# Nanobody recognition of a PadR family regulator

The target is a PadR family transcriptional regulator from Emticicia, or possibly one domain of it.

Target sequence: MKKTILGELEELVLLVVAASSESVYGVPVMEQLQELTGRDFTIGAVHTTLYRLEEKGFLVSTVGGATPERGGRRKRLFALTASGGQALLEVQQMRSQLWQTIPQSKLSSLGLSTNLL

Starting nanobody binder, numbered sequentially along the chain: QVQLQESGGGLVQAGGSLRLSCAASGSISSFFFVGWYRQAPGKLRELVAAISRGGTTVYADSVKGRFTISRDNAKNTVYLQMNSLKAEDTAVYYCNAFRLRGGSFYQYWGQGTQVTVSS

Predicted structure:
């Protein structure tokens, strides 16, 4: 069975797009990533990642209307595809299964609470 | 603290239908995925269906065309309509949700509802 391959930035970008209620362009994605992780990202890296995710079929994009934040230029809006959603959920399922292999007594001794059980 | 409560499980004959409901304590619009997993005896828990905040649906191949996920944000409820049920659909069905809040990722599970399909 072929495993879905997502790089770390790809997963983070895909999660931010999935967390949005509508289609999004690169600047809000970059801003949300920075807020969530406390790390700096460049708009160039975010755009490269968005296009790579679209190439993989995990996102789909359309050209939307101009906004003042972009100096009146049209923006490309990205939305999650079913394949992209499946990729995220497969990764989360794998992580959940790995977490379930950690003995509950060990988690408690480390001071960790878990909703996995 | 978010709680998920499943309902609608039960015993049904093969070819029949059931509708599962998952009610959330709080707004389901705050979750970026809500969905259903199932676990049959001796098997790992597997994805059945999910719906994103933006309305994108995901289905396991084994249920495509038979199951439909939908949501009603006003009722804070996600539904799984299960048609043309087969014996292999027998499992405990769990509601599951993901939320991003305050920079943290949260996952929630319901207690599960039994679905039994008899031949």
């Amino acid at each position: 069975m072929k495993k879905t391959i997502l790089g770390e930035l790809e997963e983070l970008v895909l999660l931010v797009v999935a967390a949005s209620s509508e289609s999004v362009y690169g600047v809000p994605v970059m801003e949300q990533l920075q807020e969530l992780t406390g790390r700096d990202f460049t708009i160039g890296a975010v755009h490269t990642t968005l296009y790579r995710l679209e190439e993989k079929g995990f996102l789909v994009s359309t050209v939307g209307g101009a906004t003042p934040e972009r100096g009146g230029r049209r923006k490309r809006l990205f939305a999650l595809t079913a394949s992209g959603g499946q990729a995220l959920l497969e990764v989360q399922q794998m992580r959940s299964q790995l977490w379930q292999t950690i003995p509950q007594s060990k988690l408690s001794s480390l001071g960790l609470s878990t909703n996995l059980l | 603290q978010v709680q998920l409560q499943e309902s609608g499980g039960g015993l049904v004959q093969a070819g029949g239908s059931l509708r599962l409901s998952c009610a959330a304590s709080g707004s389901i619009s705050s979750f970026f995925f809500v969905g259903w997993y199932r676990q049959a005896p001796g098997k790992l828990r597997e994805l059945v269906a999910a719906i994103s905040r933006g309305g994108t649906t995901v289905y396991a191949d084994s249920v495509k065309g038979r199951f439909t996920i939908s949501r009603d944000n006003a009722k804070n409820t996600v539904y799984l309509q299960m048609n043309s049920l087969k014996a292999e659909d027998t499992a405990v069905y769990y509601c599951n949700a993901f939320r991003l809040r305050g920079g943290s990722f949260y996952q929630y599970w319901g207690q599960g509802t039994q679905v039994t399909v008899s031949s």

All structures and changes in binding described here are computed predictions, not laboratory measurements.

## Trial 1: Thr56→Ser/Gly103→Glu

The Thr56→Ser/Gly103→Glu form of the binder is predicted to grip the target less tightly. In the starting design, Thr56 of CDR2 hydrogen-bonds to the backbone of target Leu80 and rests against Leu80 and Thr81, while Gly103 of CDR3 only grazes target Leu36. The variant cannot be placed reliably. Serine gives up a methyl group and glutamate brings charge near a leucine, so either could be responsible. The starting design remains the running best.

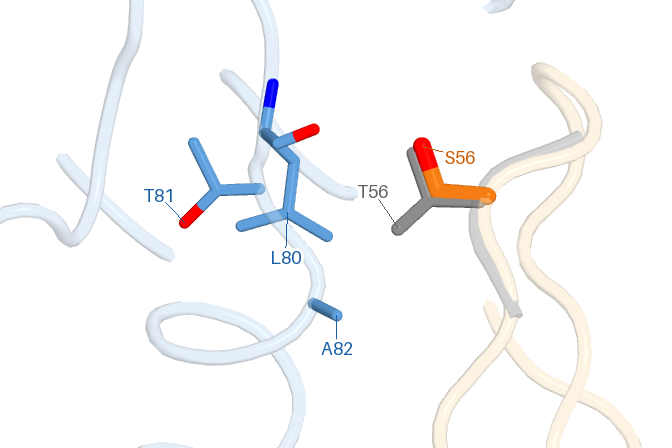
Thr56→Ser overlaid on the earlier pose, with the old side chain in gray, the new one in orange and target Leu80, Thr81 and Ala82 in blue. Each close-up shows one of several predicted models, with close polar atoms joined by dashes; the text follows the consensus of the predictions, so the two can differ.

## Trial 2: Arg53→Leu

The expectation is that Arg53→Leu weakens binding. Arg53, in CDR2, hydrogen-bonds to the backbone of target Ala19 and lies against Ala19 and Ser21, where a helix gives way to a loop. With leucine, the model finds no dependable pose. A leucine side chain cannot donate a hydrogen bond, which probably makes it a poor partner for this polar edge. Arginine stays.

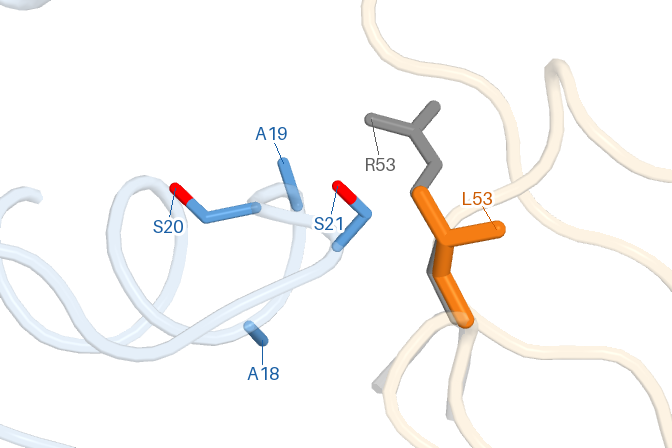
Arg53→Leu overlaid on the earlier pose, beside target Ala18, Ala19, Ser20 and Ser21.

## Trial 3: Phe32→Val/Gly103→Ile

Within the binder, the Phe32→Val/Gly103→Ile change increases predicted affinity for the target. Phe32, in CDR1, covers Leu15, Ala18 and Ala19 on a target helix; valine keeps only the two alanines. Ile103, like the glycine before it, just brushes target Leu36. Elsewhere, binder Phe33 gains target Leu88 and binder Leu100 loses target Leu36.

A smaller residue at 32 may let the neighboring ring settle differently, but neither mutation can be credited alone. Both enter the running best.

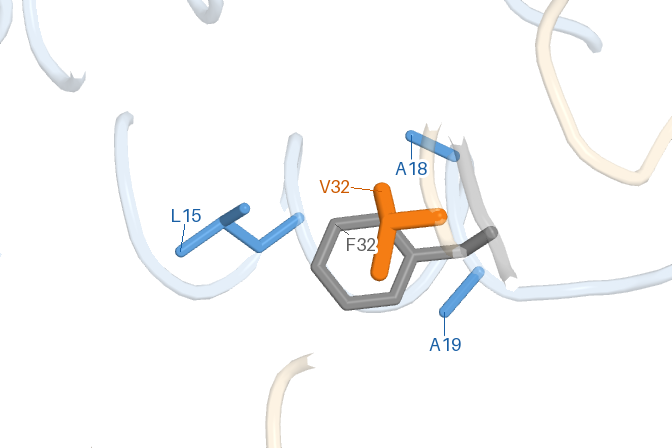
Phe32→Val with target Leu15, Ala18 and Ala19.

## Trial 4: Thr56→Met

With Thr56→Met, modelled binding to the target holds about steady. Methionine gives up the hydrogen bond to the backbone of target Leu80, but keeps the packing on Leu80 and Thr81 and reaches Ala82. Binder Phe33 loses target Leu88. The hydrogen bond thus seems dispensable when a flexible, nonpolar chain supplies packing in its place. The running best keeps threonine.

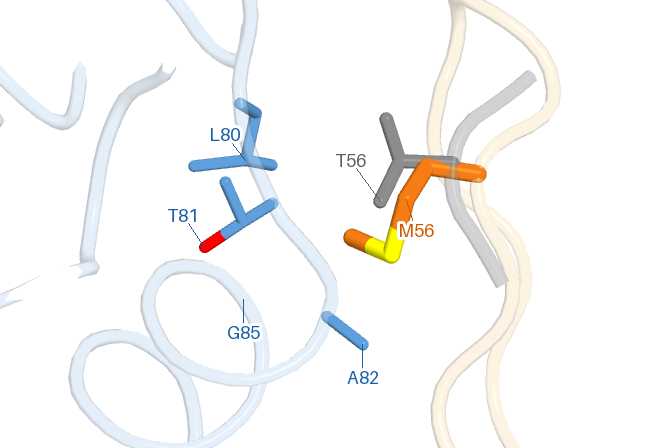
Thr56→Met with target Leu80, Thr81, Ala82 and Gly85.

## Trial 5: Gly54→Arg

Predicted binding by the Gly54→Arg variant falls far behind that of the running best. Gly54 of CDR2 makes a backbone-to-backbone hydrogen bond with Ser20 in a target loop, and the variant has no trustworthy pose. Glycine permits close approach and backbone angles that other residues resist, so arginine may crowd the target or distort the turn. The mutation is dropped.

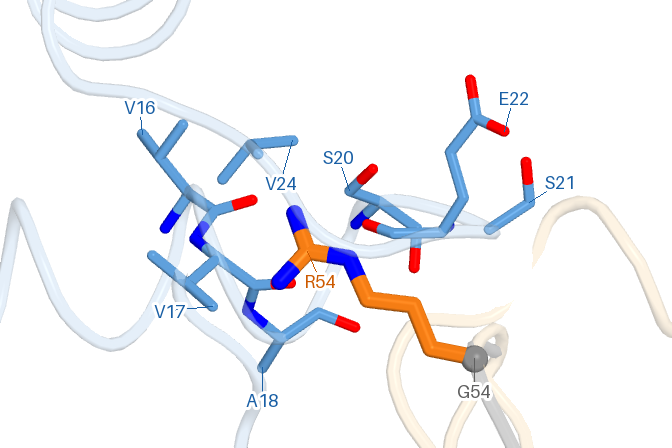
Gly54→Arg overlaid on the earlier pose, near target Ala18, Ser20, Ser21 and Glu22.

## Trial 6: Ala50→Leu

The Ala50→Leu form of the binder is computed to hold the target much less tightly. Ala50, at the base of CDR2, makes only glancing contact with Leu89 on a target helix, and the variant's position is uncertain. Although two leucines are chemically compatible, binder Phe33 and Leu47 already lie against target Leu89 and may leave no room for a larger neighbor. Alanine is retained.

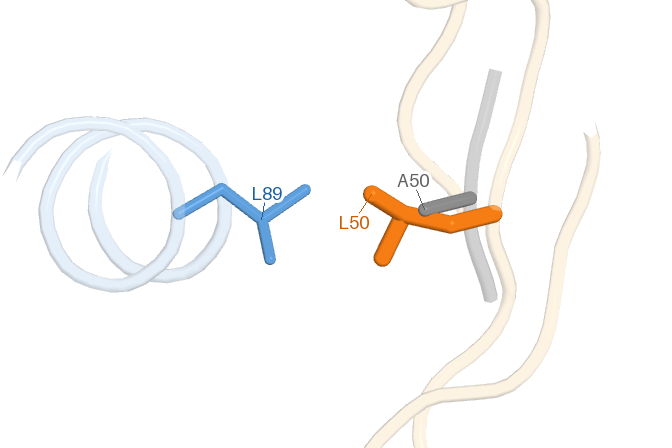
Ala50→Leu with target Leu89.

## Trial 7: Gly102→Trp

The prediction is that Gly102→Trp greatly weakens binding. Gly102 of CDR3 scarcely meets target Leu36, whereas tryptophan packs against it. That added contact does not explain the outcome. The loop may depend on glycine's flexibility, or may accommodate the large ring only with strain. The running best is unchanged.

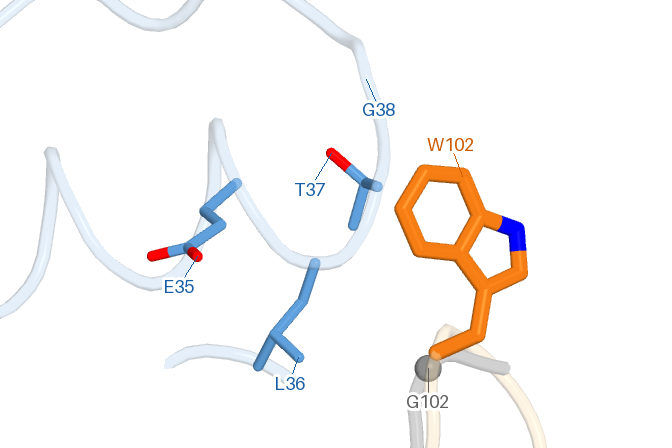
Gly102→Trp with target Glu35, Leu36, Thr37 and Gly38.

## Trial 8: Thr56→Tyr

The Thr56→Tyr change sharply decreases the binder's predicted affinity. Threonine's hydrogen bond and packing at target Leu80 and Thr81 give way to a complex that the model cannot settle. Since methionine is tolerated here, length alone is unlikely to be the trouble. A broad, rigid ring probably cannot adapt to this surface as a flexible chain can. Tyrosine is not adopted.

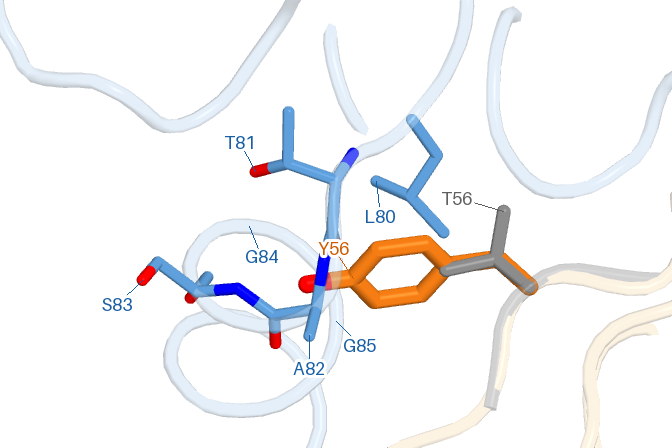
Thr56→Tyr overlaid on the earlier pose, along target Leu80 through Gly85.

## Trial 9: Phe33→Ile/Gln107→Tyr

With Phe33→Ile/Gln107→Tyr, modelled binding drops steeply. Phe33 of CDR1 spans target Leu80, Gly85, Leu88 and Leu89, while Gln107 of CDR3 hydrogen-bonds to target Gln92 and Ser96. No reliable pose emerges for the variant. Glycine leaves room on a helix face for a flat ring, and isoleucine may fill that space poorly, though the tyrosine could also be at fault. Neither mutation is kept.

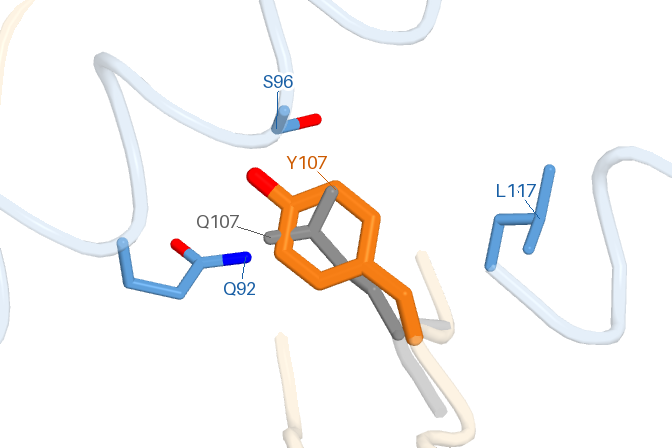
Gln107→Tyr overlaid on the earlier pose, with target Gln92, Ser96 and Leu117.

## Trial 10: Thr56→Asp

Computed binding by the Thr56→Asp variant trails the running best by a wide margin. The model no longer places the binder with confidence. Threonine packs on target Leu80 and Thr81 and bonds to the Leu80 backbone, whereas aspartate offers little nonpolar surface and a charge that is costly to shield from water. Taken with the serine, methionine and tyrosine variants, this suggests a preference for an uncharged residue with some aliphatic bulk. Threonine stays.

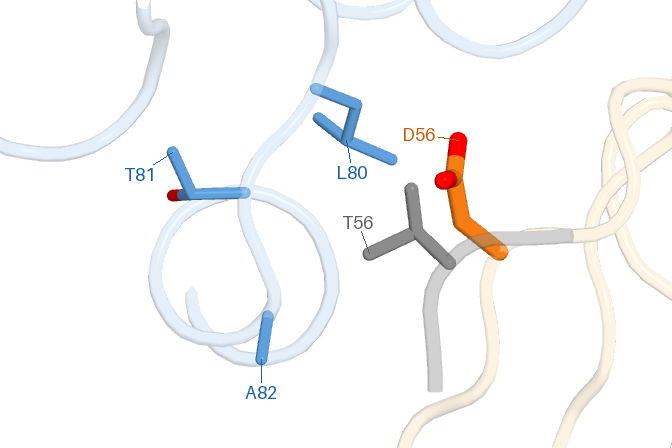
Thr56→Asp with target Leu80, Thr81 and Ala82.

## Trial 11: Ser104→Phe

The Ser104→Phe form is predicted to grip the target far more loosely. Ser104 of CDR3 has no consistent contact with the target, and the variant yields no convincing pose, so the contacts offer no explanation. A small polar residue may help shape the loop even without touching its partner. Serine is retained.

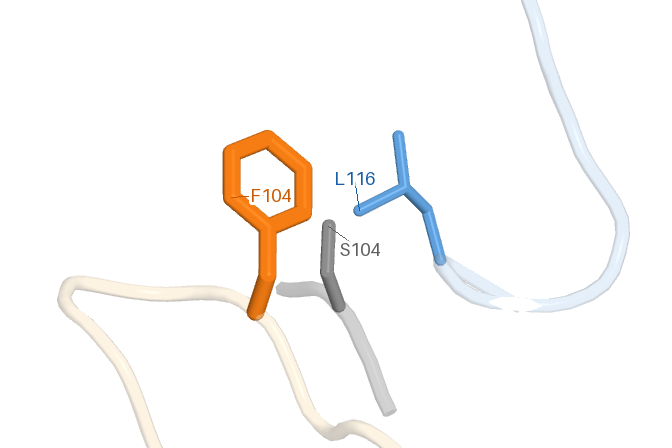
Ser104→Phe overlaid on the earlier pose, with target Leu116.

## Trial 12: Leu100→Ile/Ile103→Tyr

The expectation is that Leu100→Ile/Ile103→Tyr weakens binding considerably. In the running best, CDR3 sets Leu100 against target Leu15 and brings Ile103 just within reach of target Leu36. The variant's placement is unresolved. Isoleucine branches closer to the backbone than leucine and tyrosine adds a large ring, so either could disturb the loop's fit to these leucines. Both are discarded.

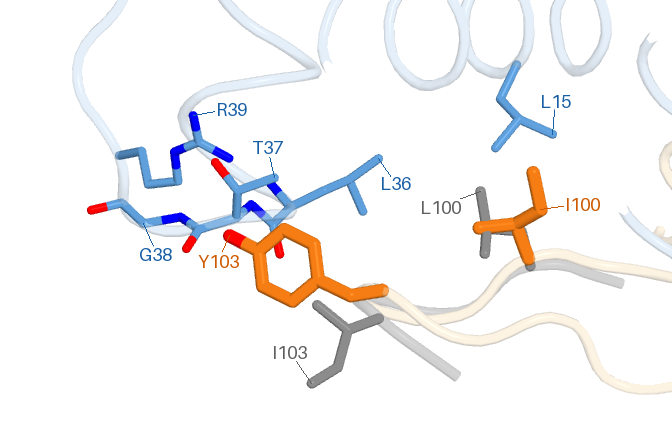
Leu100→Ile/Ile103→Tyr overlaid on the earlier pose, with target Leu15 and Leu36 through Arg39.

## Trial 13: Ser52→Glu/Tyr106→Trp

Within the binder, the Ser52→Glu/Tyr106→Trp change markedly lowers predicted affinity. Ser52 of CDR2 lightly touches target Ala18 and Leu80, and Tyr106 of CDR3 leans on target Leu116. The model cannot dock the variant dependably. Glutamate would bring charge to a nonpolar spot and tryptophan would need more room, but their effects cannot be separated. The running best stands.

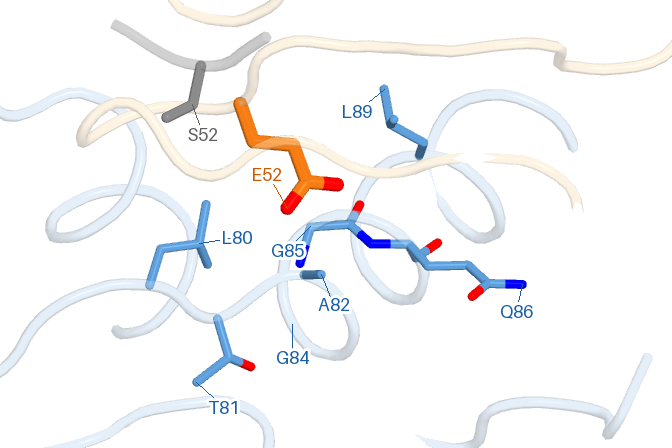
Ser52→Glu overlaid on the earlier pose, near target Leu80, Thr81, Ala82, Gly85 and Leu89.

## Trial 14: Phe105→Leu

With Phe105→Leu, modelled binding to the target rises. In the running best, Phe105 of CDR3 rests on target Arg95. Leucine instead packs against target Leu15 and Gln92, bridging two helical segments. The smaller, still hydrophobic side chain appears to fit between them better than the ring. Leu105 joins Val32 and Ile103 in the running best.

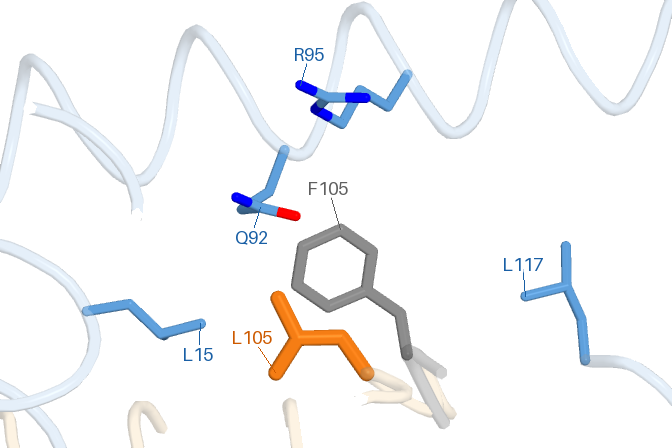
Phe105→Leu with target Leu15, Gln92, Arg95 and Leu117.

## Trial 15: Gln107→Pro

Predicted binding by the Gln107→Pro variant far surpasses that of the running best. Glutamine's hydrogen bond to target Ser96 disappears, and proline only skims target Leu117. Further along CDR3, Leu100 regains target Leu36 as Ile103 loses it. These contacts hardly account for so large a gain. Proline restricts the backbone and may hold the loop in a shape suited to the target. It is carried into the running best.

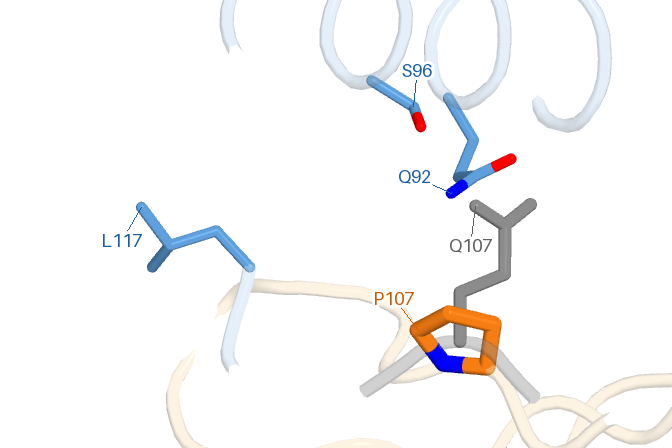
Gln107→Pro with target Gln92, Ser96 and Leu117.

## Trial 16: Val58→Tyr

The Val58→Tyr form is computed to grip the target less tightly. Val58 of CDR2 nestles against Ala82, Gly85 and Gln86 on a target helix. Tyrosine keeps only Gln86, and binder Thr56 loses its packing on target Leu80. The small alanine and glycine allow close approach, which a compact valine seems to exploit and a long aromatic side chain to obstruct. Valine remains.

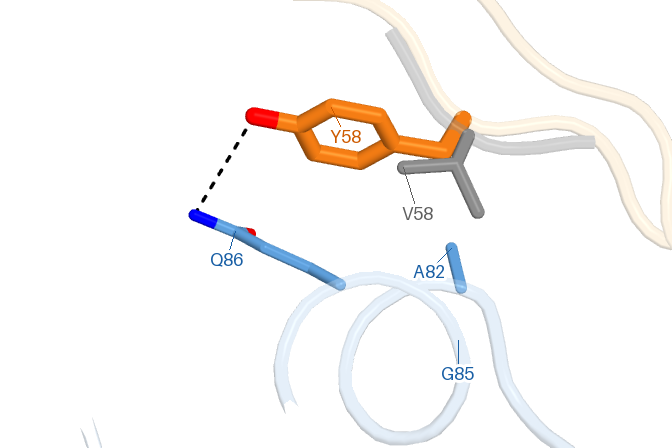
Val58→Tyr with target Ala82, Gly85 and Gln86.

## Trial 17: Leu105→Thr/Pro107→Arg

The prediction is that Leu105→Thr/Pro107→Arg weakens binding. Threonine trades leucine's packing on target Leu15 and Gln92 for a hydrogen bond to Gln92. Arginine makes only slight contact with target Gln92 and Ser96, where proline skimmed Leu117. Packing is also lost between binder Phe33 and target Leu88, binder Phe98 and target Gln92, and binder Leu100 and target Leu36.

The new hydrogen bond apparently cannot offset this general loosening, whichever mutation causes it. Leu105 and Pro107 stay.

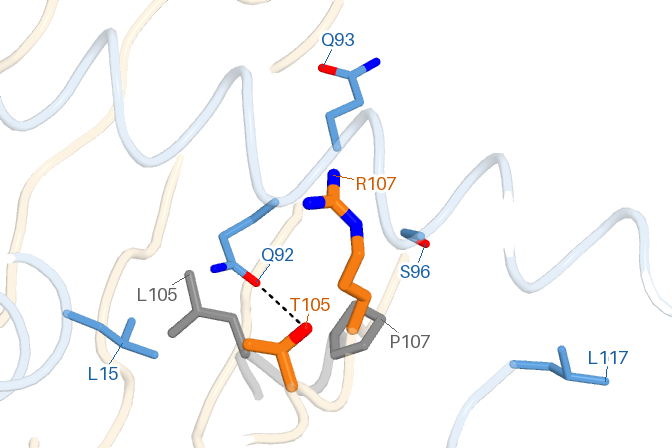
Leu105→Thr/Pro107→Arg with target Leu15, Gln92, Gln93, Ser96 and Leu117.

## Trial 18: Phe98→Tyr/Leu100→Lys

The Phe98→Tyr/Leu100→Lys change greatly decreases the binder's predicted affinity. In CDR3, Phe98 lies against target Leu89 and Gln92, and Leu100 against target Leu15 and Leu36. The variant has no credible pose. Both mutations put polar groups on a largely hydrophobic surface. Lysine's charge between two leucines looks the costlier, but the pairing leaves that unproven. Neither is carried forward.

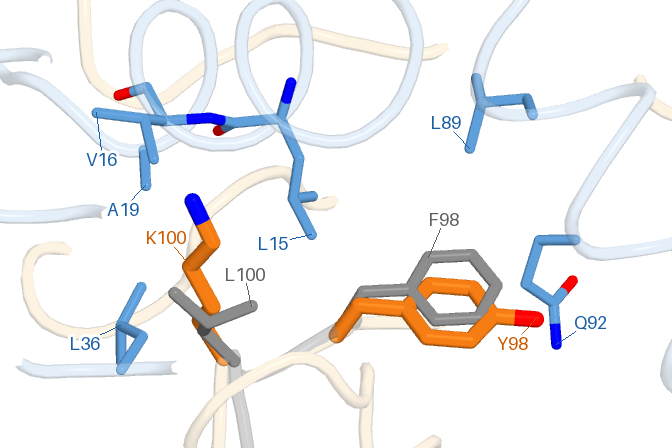
Phe98→Tyr/Leu100→Lys overlaid on the earlier pose, with target Leu15, Ala19, Leu36, Leu89 and Gln92.

## Trial 19: Ser52→Val/Leu105→Thr

With Ser52→Val/Leu105→Thr, modelled binding falls sharply. Ser52 only grazes target Leu80, whereas valine packs on Ala18 and Leu80; meanwhile binder Phe33 and Thr56 both lose their packing on that leucine. Thr105 retains only faint contact with target Leu15 and Gln92, and binder Ile103 gains target Thr37.

Valine may displace its neighbors, and threonine may be too short and polar to replace leucine. Their shares of the loss are unknown, and the running best is unchanged.

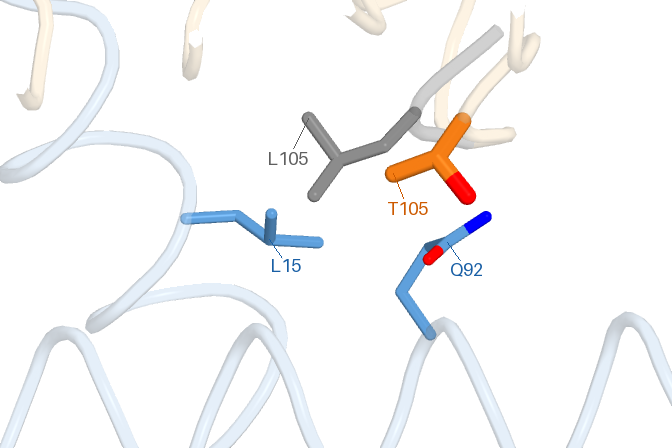
Leu105→Thr with target Leu15 and Gln92.

## The final design

The best design overall carries Phe32→Val/Gly103→Ile/Phe105→Leu/Gln107→Pro. It is predicted to bind far better than the starting nanobody, with a confidently modelled interface.

Final sequence: QVQLQESGGGLVQAGGSLRLSCAASGSISSFVFVGWYRQAPGKLRELVAAISRGGTTVYADSVKGRFTISRDNAKNTVYLQMNSLKAEDTAVYYCNAFRLRGISLYPYWGQGTQVTVSS

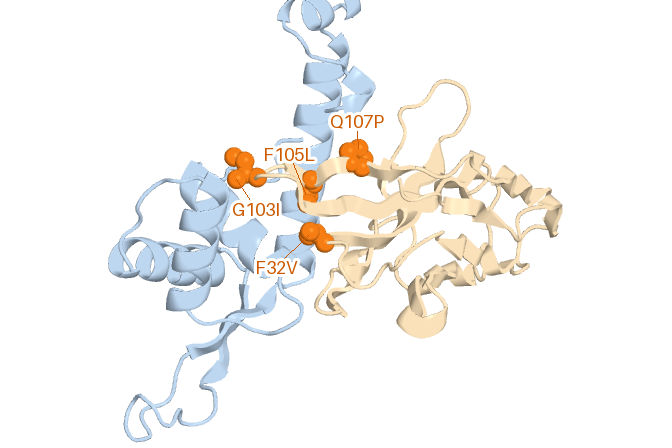
The final complex, with the target in pale blue, the binder in pale orange and the side chains that differ from the start as orange spheres.

## What the target wants from a binder

The predictions favor close, uncharged packing on two mainly helical patches. On the patch from target Leu80 to Gln92, the binder sets aromatic rings at Phe33 and Phe98, a compact Val58 against target Ala82, Gly85 and Gln86, and framework Leu47 against target Leu89. Position 56 takes threonine or, about equally, methionine.

On the patch formed by target Leu12, Leu15, Ala18, Ala19 and Leu36, the favored binder residues are aliphatic: Val32, Leu100, Ile103 and Leu105, although Val32 and Ile103 are supported only as a pair. Binder Tyr106 adds packing on target Leu116. Proline at binder position 107 is strongly favored over glutamine, perhaps because it shapes CDR3.

Hydrogen bonds line the edges, from binder Arg53 to the backbone of target Ala19, binder Gly54 to the backbone of target Ser20, and the backbone of binder Arg45 to target Gln93. The predictions support keeping the arginine at 53 and the glycine at 54.

They weigh against bulky replacements at binder positions 50, 54, 102 and 104, tyrosine at 56 or 58, and aspartate at 56. Less certainly, since the evidence comes from paired mutations, they discourage enlarging Ser52, shortening Leu105 to threonine and placing charges beside the target's leucines.